# Recognizing a Charged Helical Surface on a PspA/IM30 Family Protein

An exposed helical surface poses a mixed chemical problem: its nonpolar patches lie among arginines, glutamines and carboxylates that are already well solvated by water. A partner must cover the former while accommodating the latter. Here the surface belongs to a PspA/IM30 family protein from a Xanthomonadales bacterium, and the partner is a 65-residue minibinder that presents two helices.

Target sequence: MAWWNDILHLLREEAAHHGGQLAGTEQLRQAQRVLERTTRELDDARARAEAARRRMRRAQQDLEALAAGSQGQPSYAERLTDLARALTHESELVATFDAHIERLSAVHDRLDAQLRQLQRDLDMVDTAVGAAATSRAADEHERERRPAPKRSGKTGFRQQRTQAVMDTLEDLPKRRKRDDAQ

Starting binder sequence: ELGGFTLDELLQMIIAASKEFFTVWDDVEKKKKKHGKPDKKDKKKLKEMPEEIEELAEMAEEALA

Structure prediction before any mutation:
Amino acid sequence: MAWWNDILHLLREEAAHHGGQLAGTEQLRQAQRVLERTTRELDDARARAEAARRRMRRAQQDLEALAAGSQGQPSYAERLTDLARALTHESELVATFDAHIERLSAVHDRLDAQLRQLQRDLDMVDTAVGAAATSRAADEHERERRPAPKRSGKTGFRQQRTQAVMDTLEDLPKRRKRDDAQ
Amino acid sequence: ELGGFTLDELLQMIIAASKEFFTVWDDVEKKKKKHGKPDKKDKKKLKEMPEEIEELAEMAEEALA
């Protein structure tokens, strides 16, 4: 059990040194909450862009119907300008939301990939810890001694991945409170 | 009629511009799905085309003034 205890001591010392046992875990939870919020904002932006595209296509269809009719129809010029203004407005919204979606998607995908990699790394460390505990139990049953583990590379690996996630979060562009289009 | 274009000509130009916008938009989405990112030329056109449509709409408004 000595090497497992050495790992636990190292984790406890790192937590105490950085001001708390839960600092790394809380940062991971904060990162997950940011990812969830970004996902919701991305879904909302996509829905708004899709709605604008539908309105734009409807305006285009109405322009085509106007063109198929006579130029002498009542209110031809007024209908033309109203539809052209609608087309302009919706095309601007589509382009604006497309640019916004592109920026958000890039950051979201990078953050998601980093968090998934961190989770896989944590699972691998937990498996190694569990295997060591099982081996210790088996060794205690059959033998009375076991050598102390020599190092703690898996702990450093976890910290490296946690730091990579935190670095990605710091690169995330700040979101404006009124980022919805008006 | 102003600027050398009739309202009907402006209508046809606006229709053509809107069709091109949707063509460019469709191509952007197709390349995003196929290659993971759009063609930069298409993205530039998509960003610039609302301004072109606005200019045509303004010409139509001036024709009514």
């Amino acid at each position: 059990m000595a090497w497992w205890n050495d790992i636990l001591h190292l984790l406890r010392e790192e937590a105490a040194h950085h001001g708390g046992q839960l600092a790394g875990t809380e940062q991971l939870r904060q990162a997950q909450r940011v990812l969830e919020r970004t996902t919701r904002e991305l879904d909302d932006a996509r829905a708004r862009a899709e709605a604008a595209r539908r309105r734009m296509r409807r305006a285009q269809q109405d322009l085509e119907a106007l063109a198929a009719g006579s130029q002498g129809q009542p209110s031809y010029a007024e209908r033309l300008t109203d539809l052209a203004r609608a087309l302009t407005h919706e095309s601007e919204l589509v382009a604006t939301f497309d640019a916004h979606i592109e920026r958000l998607s890039a950051v979201h995908d990078r953050l998601d990939a980093q968090l998934r990699q961190l989770q896989r790394d944590l699972d691998m460390v937990d498996t190694a810890v569990g295997a060591a505990a099982t081996s210790r139990a088996a060794d205690e049953h059959e033998r009375e001694r076991r050598p102390a583990p020599k190092r703690s590379g898996k702990t450093g690996f976890r910290q490296q991945r946690t730091q990579a996630v935190m670095d990605t979060l710091e690169d995330l562009p700040k979101r404006r409170k009124r980022d919805d289009a008006q | 009629e102003l600027g050398g274009f009739t309202l009907d000509e402006l209508l046809q130009m606006i229709i053509a511009a809107s069709k091109e916008f949707f063509t460019v938009w469709d191509d952007v989405e197709k390349k995003k799905k196929k290659h993971g990112k759009p063609d930069k030329k298409d993205k530039k056109k998509l960003k610039e085309m609302p301004e072109e449509i606005e200019e045509l709409a303004e010409m139509a408004e001036e024709a009514l003034a």

All structures, and the effects of all sequence changes, are computed rather than measured. Substitutions are made in the working design, the best binder so far.

## 1. Phe21Asn and Phe22Trp

The predicted affinity conferred by Phe21Asn with Phe22Trp falls far below that of the starting design. Binder Phe21 originally rests against target Met56, Ser91 and Val94, and Phe22 against target Met56, Arg57 and Gln60. The variant cannot be placed reliably and is dropped. Replacing a nonpolar ring with a small amide is a plausible cause, although the substitutions are not separated here.

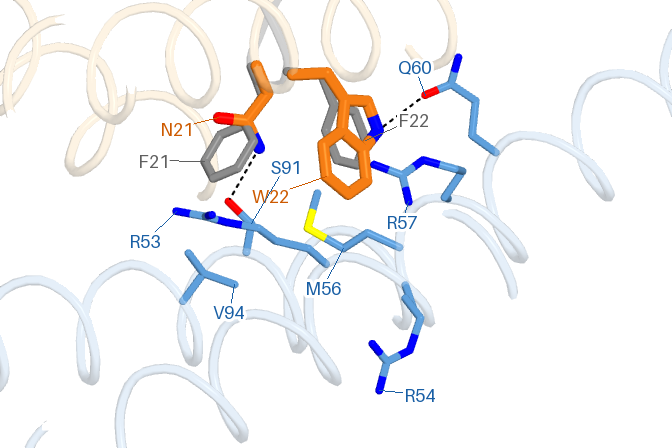
Phe21Asn and Phe22Trp, with old side chains gray, new ones orange, and target residues, including Met56, Arg57 and Val94, blue. Throughout, dashed lines are the polar contacts of just the one model drawn; some don't hold up in repeat predictions, and the text doesn't count them.

## 2. Asp8Pro and Glu58Lys

Variant Asp8Pro/Glu58Lys is predicted to behave as an improved binder and becomes the working design. Binder Pro8 gives up aspartate's hydrogen bond to target Gln71 but still lies against that residue. Binder position 58 makes no persistent contact before or after. Proline may suit the beginning of the first helix, but either substitution could be responsible.

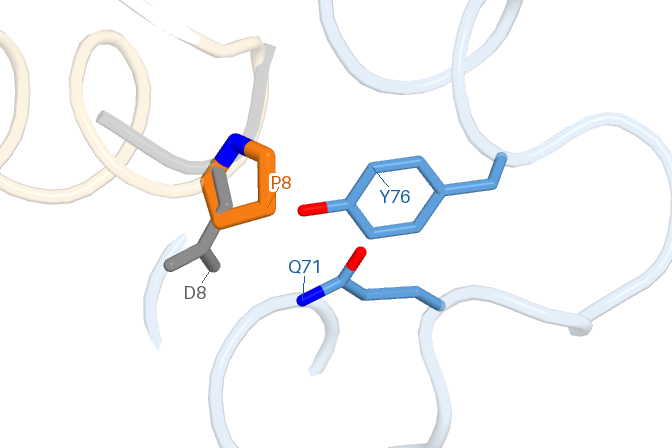
Asp8Pro beside target Gln71 and Tyr76.

## 3. Ser18Glu and Leu64Phe

Given Ser18Glu and Leu64Phe, the binder is expected to hold the target far more loosely. Binder Ser18 had hydrogen-bonded to target Gln60 and touched Leu87, while binder Leu64 met target Ala77. No dependable arrangement emerges, and the pair is discarded. A longer, charged side chain may be hard to bury in the space that serine occupies.

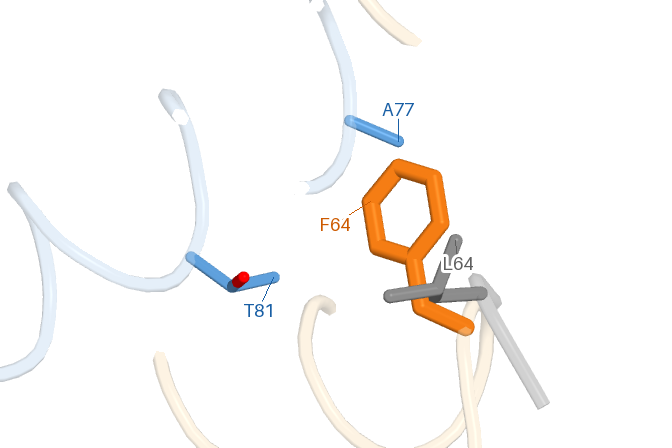
Leu64Phe near target Ala77 and Thr81, overlaid on the earlier design's pose.

## 4. Phe22Tyr and Lys43Asn

With Phe22Tyr and Lys43Asn, the modelled complex seems much more loosely bound, so neither is kept. Tyrosine adds a hydroxyl to the ring that lay against target Met56, Arg57 and Gln60. Asparagine removes the charge that paired with target Asp98 and Glu102. The new geometry is uncertain, but losing those salt bridges could explain the decline.

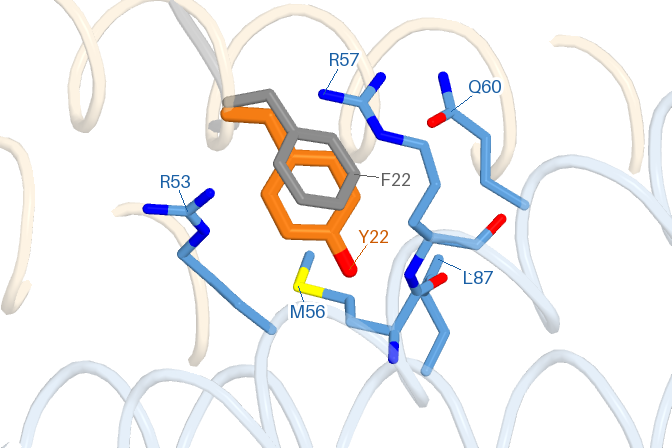
Phe22Tyr near target Met56, Arg57 and Gln60, superimposed on the earlier design's pose.

## 5. Lys43Pro

The computed affinity conferred by Lys43Pro trails far behind that of the working design, which stands. Lysine's salt bridges to target Asp98 and Glu102 give way to a complex with no well-defined structure. Proline both removes the charge and may distort the binder's second helix, so the cost could be electrostatic, structural or both.

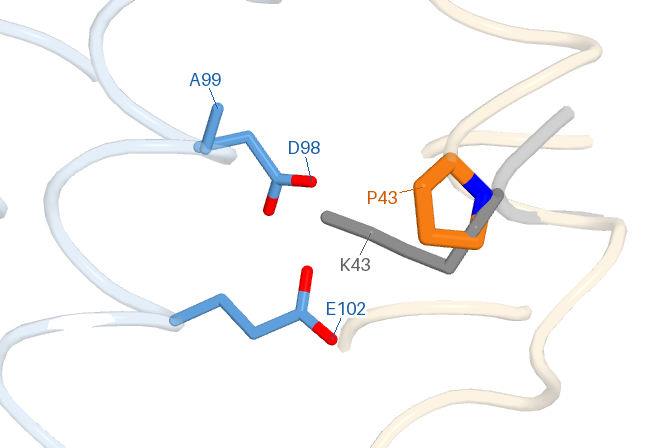
Lys43Pro with target Asp98, Ala99 and Glu102.

## 6. Pro8Glu

Variant Pro8Glu is modelled as a compromised binder, and proline stays. Where the proline ring sat against target Gln71, glutamate only grazes Gln71 and Tyr76. A compact, rigid residue appears to suit this edge of the interface better than a flexible carboxylate.

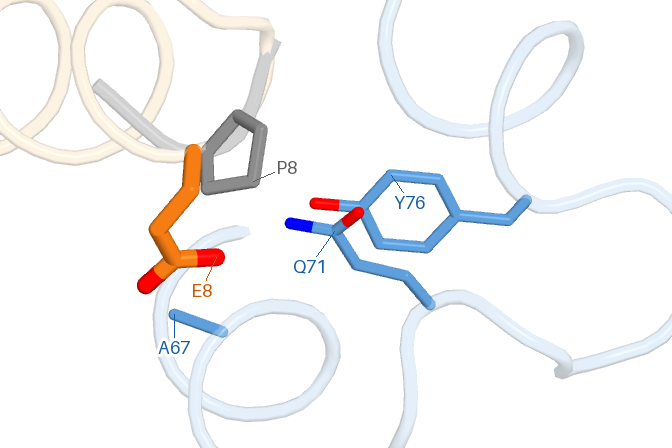
Pro8Glu near target Ala67, Gln71 and Tyr76.

## 7. Lys19Ala and Lys43Glu

Carrying Lys19Ala and Lys43Glu, the binder is predicted to attach far more loosely. Binder Lys19 had paired with target Glu64, and Lys43 with target Asp98 and Glu102. The variant finds no convincing placement and is set aside. Both positive charges are gone, and Glu43 would probably be repelled by lysine's former partners.

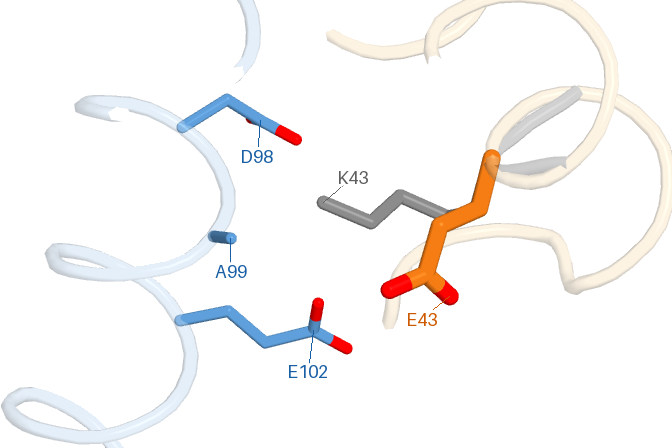
Lys43Glu near target Asp98 and Glu102, laid onto the earlier design's pose.

## 8. Phe21Tyr and Ala60Ser

With Phe21Tyr and Ala60Ser, the computed complex seems more loosely bound, and the working design is unchanged. Binder Tyr21 keeps target Met56 but loses Ser91 and Val94, while binder residue 60 only skims target Leu80 and Thr81 in either form. Binder Phe22 and Trp25 also lose contact with target Gln60 and Val94, respectively. The pattern suggests, without proving, that the added hydroxyl fits this largely nonpolar patch poorly.

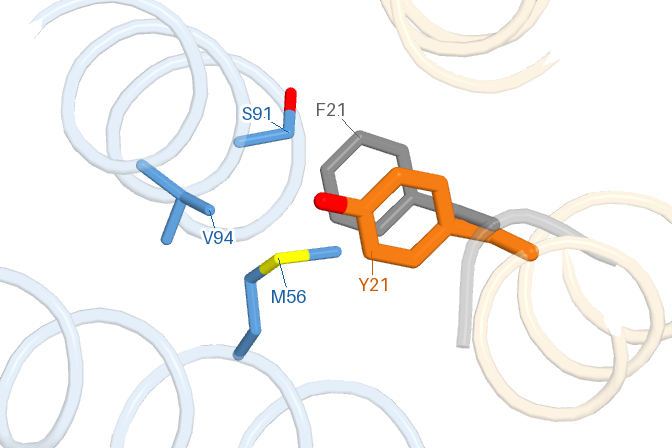
Phe21Tyr with target Met56, Ser91 and Val94.

## 9. Lys19Ala

The predicted affinity conferred by Lys19Ala roughly equals that of the working design, which retains lysine. The salt bridge to target Glu64 disappears, and alanine merely brushes target Gln60. This ion pair seems dispensable, perhaps because water competes well for both charges. That points to Lys43Glu as the main liability in design 7.

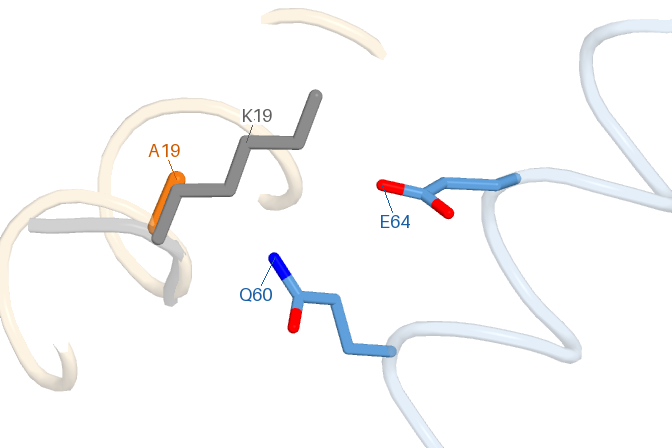
Lys19Ala beside target Gln60 and Glu64.

## 10. Leu11Gly and Leu46Lys

Variant Leu11Gly/Leu46Lys is predicted to be a severely compromised binder and is not retained. Binder Leu11 had nestled among target Leu63, Leu66, Ala67, Tyr76 and Leu80, while binder Leu46 touched target Asp98. No trustworthy structure shows the new contacts. Glycine would be expected to vacate the hydrophobic cluster and loosen the helix, though Lys46 may contribute too.

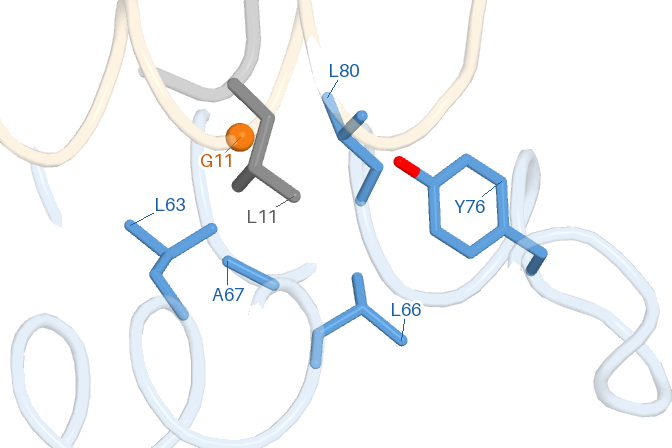
Leu11Gly among target Leu63, Leu66, Ala67, Tyr76 and Leu80, overlaid on the earlier design's pose.

## 11. Lys32Arg

Given Lys32Arg, the binder is expected to hold the target more tightly, and it becomes the working design. Arginine preserves the salt bridge to target Asp98 and also reaches target Ile101. Elsewhere, binder Phe22 and Asp26 engage target Arg53, binder Trp25 meets target Ala49, and binder Glu29 no longer sits near the like charge of Asp98. The longer side chain and its broad guanidinium group may seat this end of the helix better.

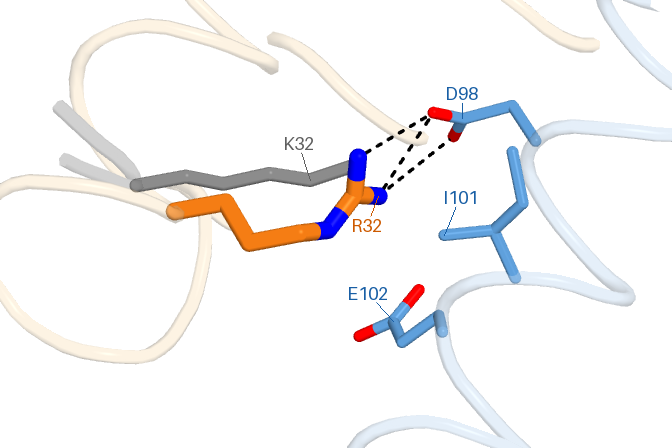
Lys32Arg with target Asp98, Ile101 and Glu102.

## 12. Phe22Trp and Glu54Arg

With Phe22Trp and Glu54Arg, the modelled complex seems more tightly bound, and both are carried forward. Binder Trp22 still covers target Arg53, Met56 and Arg57, and now hydrogen-bonds to Gln60. Binder Arg54 stays against target Thr88 and replaces a repulsion from target Glu92 with a salt bridge.

Either change may outweigh the costs: binder Asp26 and Glu29 lose salt bridges to target Arg53, Trp25 leaves target Ala49, and Glu29 again approaches target Asp98. Tryptophan's acceptance here also implicates Phe21Asn in design 1.

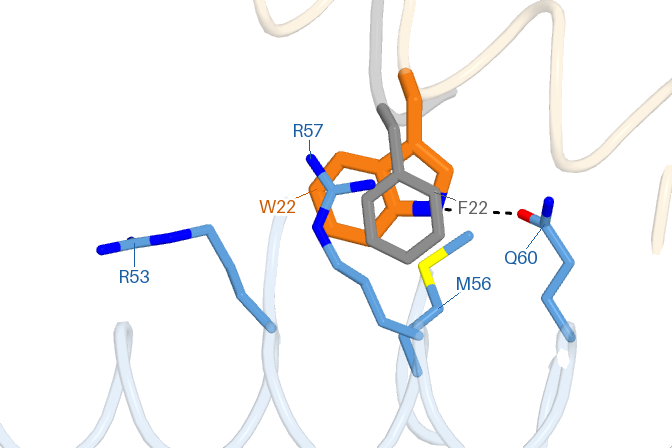
Phe22Trp with target Arg53, Met56, Arg57 and Gln60.

## 13. Ser18Tyr and Arg32Gln

The computed affinity conferred by Ser18Tyr with Arg32Gln falls far short of that of the working design, so both are dropped. Binder Ser18 had fitted against target Gln60 and Leu87, and Arg32 had paired with target Asp98. The variant's placement is unresolved. Crowding by tyrosine and loss of the positive charge are both plausible causes.

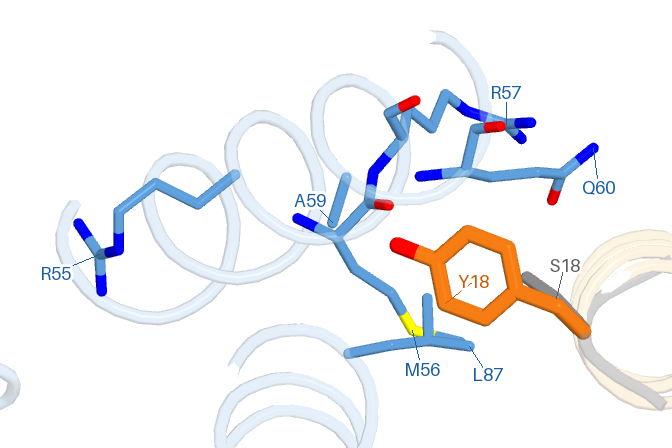
Ser18Tyr near target Met56, Gln60 and Leu87, superimposed on the earlier design's pose.

## 14. Leu64Phe

Variant Leu64Phe is predicted to behave much like the working design, which keeps leucine. Either side chain rests on target Ala77, so the ring finds no new partner. This tolerance suggests that Ser18Glu caused most of the loss in design 3.

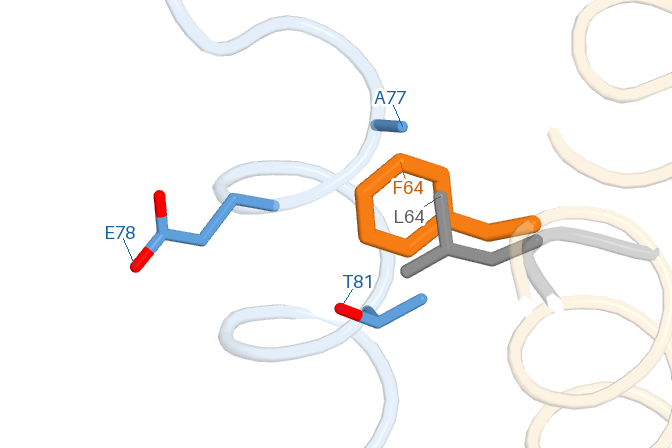
Leu64Phe beside target Ala77, Glu78 and Thr81.

## 15. Leu7Ile and Ile53Leu

Carrying Leu7Ile and Ile53Leu, the binder is expected to hold the target about as well as the working design, and neither is adopted. Binder residue 7 shifts from target Ala77 and Leu80 to Tyr76. Binder residue 53 loses target Leu87 but keeps Thr88, adding a backbone hydrogen bond to it. Binder Leu64 gains target Leu80, while Leu11 loses target Leu66 and Tyr76. These exchanges appear to balance.

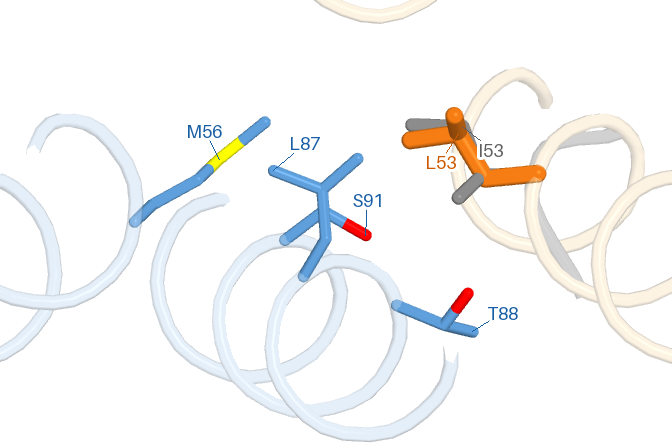
Ile53Leu near target Leu87, Thr88 and Ser91.

## What the target asks of a binder

The best binder is design 12, which combines Asp8Pro, Phe22Trp, Lys32Arg, Glu54Arg and Glu58Lys. Its interface is confidently modelled, and its predicted binding is far better than that of the starting design.

Final sequence: ELGGFTLPELLQMIIAASKEFWTVWDDVEKKRKKHGKPDKKDKKKLKEMPEEIRELAKMAEEALA

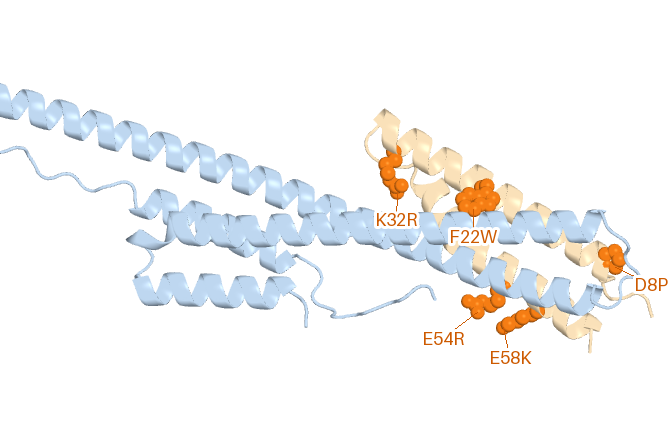
The final complex, with the target pale blue, the binder pale orange, and side chains that differ from the start as orange spheres.

The predictions favor a nonpolar stripe along the binder's first helix: Leu11 in the cluster around target Leu63 and Leu80, Phe21 against target Met56 and Val94, and a ring such as Trp22 over target Arg53 and Arg57. They also favor a small serine at binder position 18 and proline at position 8.

Positive charge is preferred opposite the target's acidic stretch, with binder Arg32 facing Asp98, Lys43 facing Glu102 and, less certainly, Arg54 facing Glu92. Binder Lys19 appears optional, and positions 7, 53 and 64 tolerate the hydrophobic exchanges tried.

The changes to avoid, on these predictions, are replacing binder Lys43, putting glutamate at position 8, adding bulk or charge at 18, adding polarity at 21, and stripping the side chain from 11. The last three cautions rest on paired substitutions and are correspondingly less certain.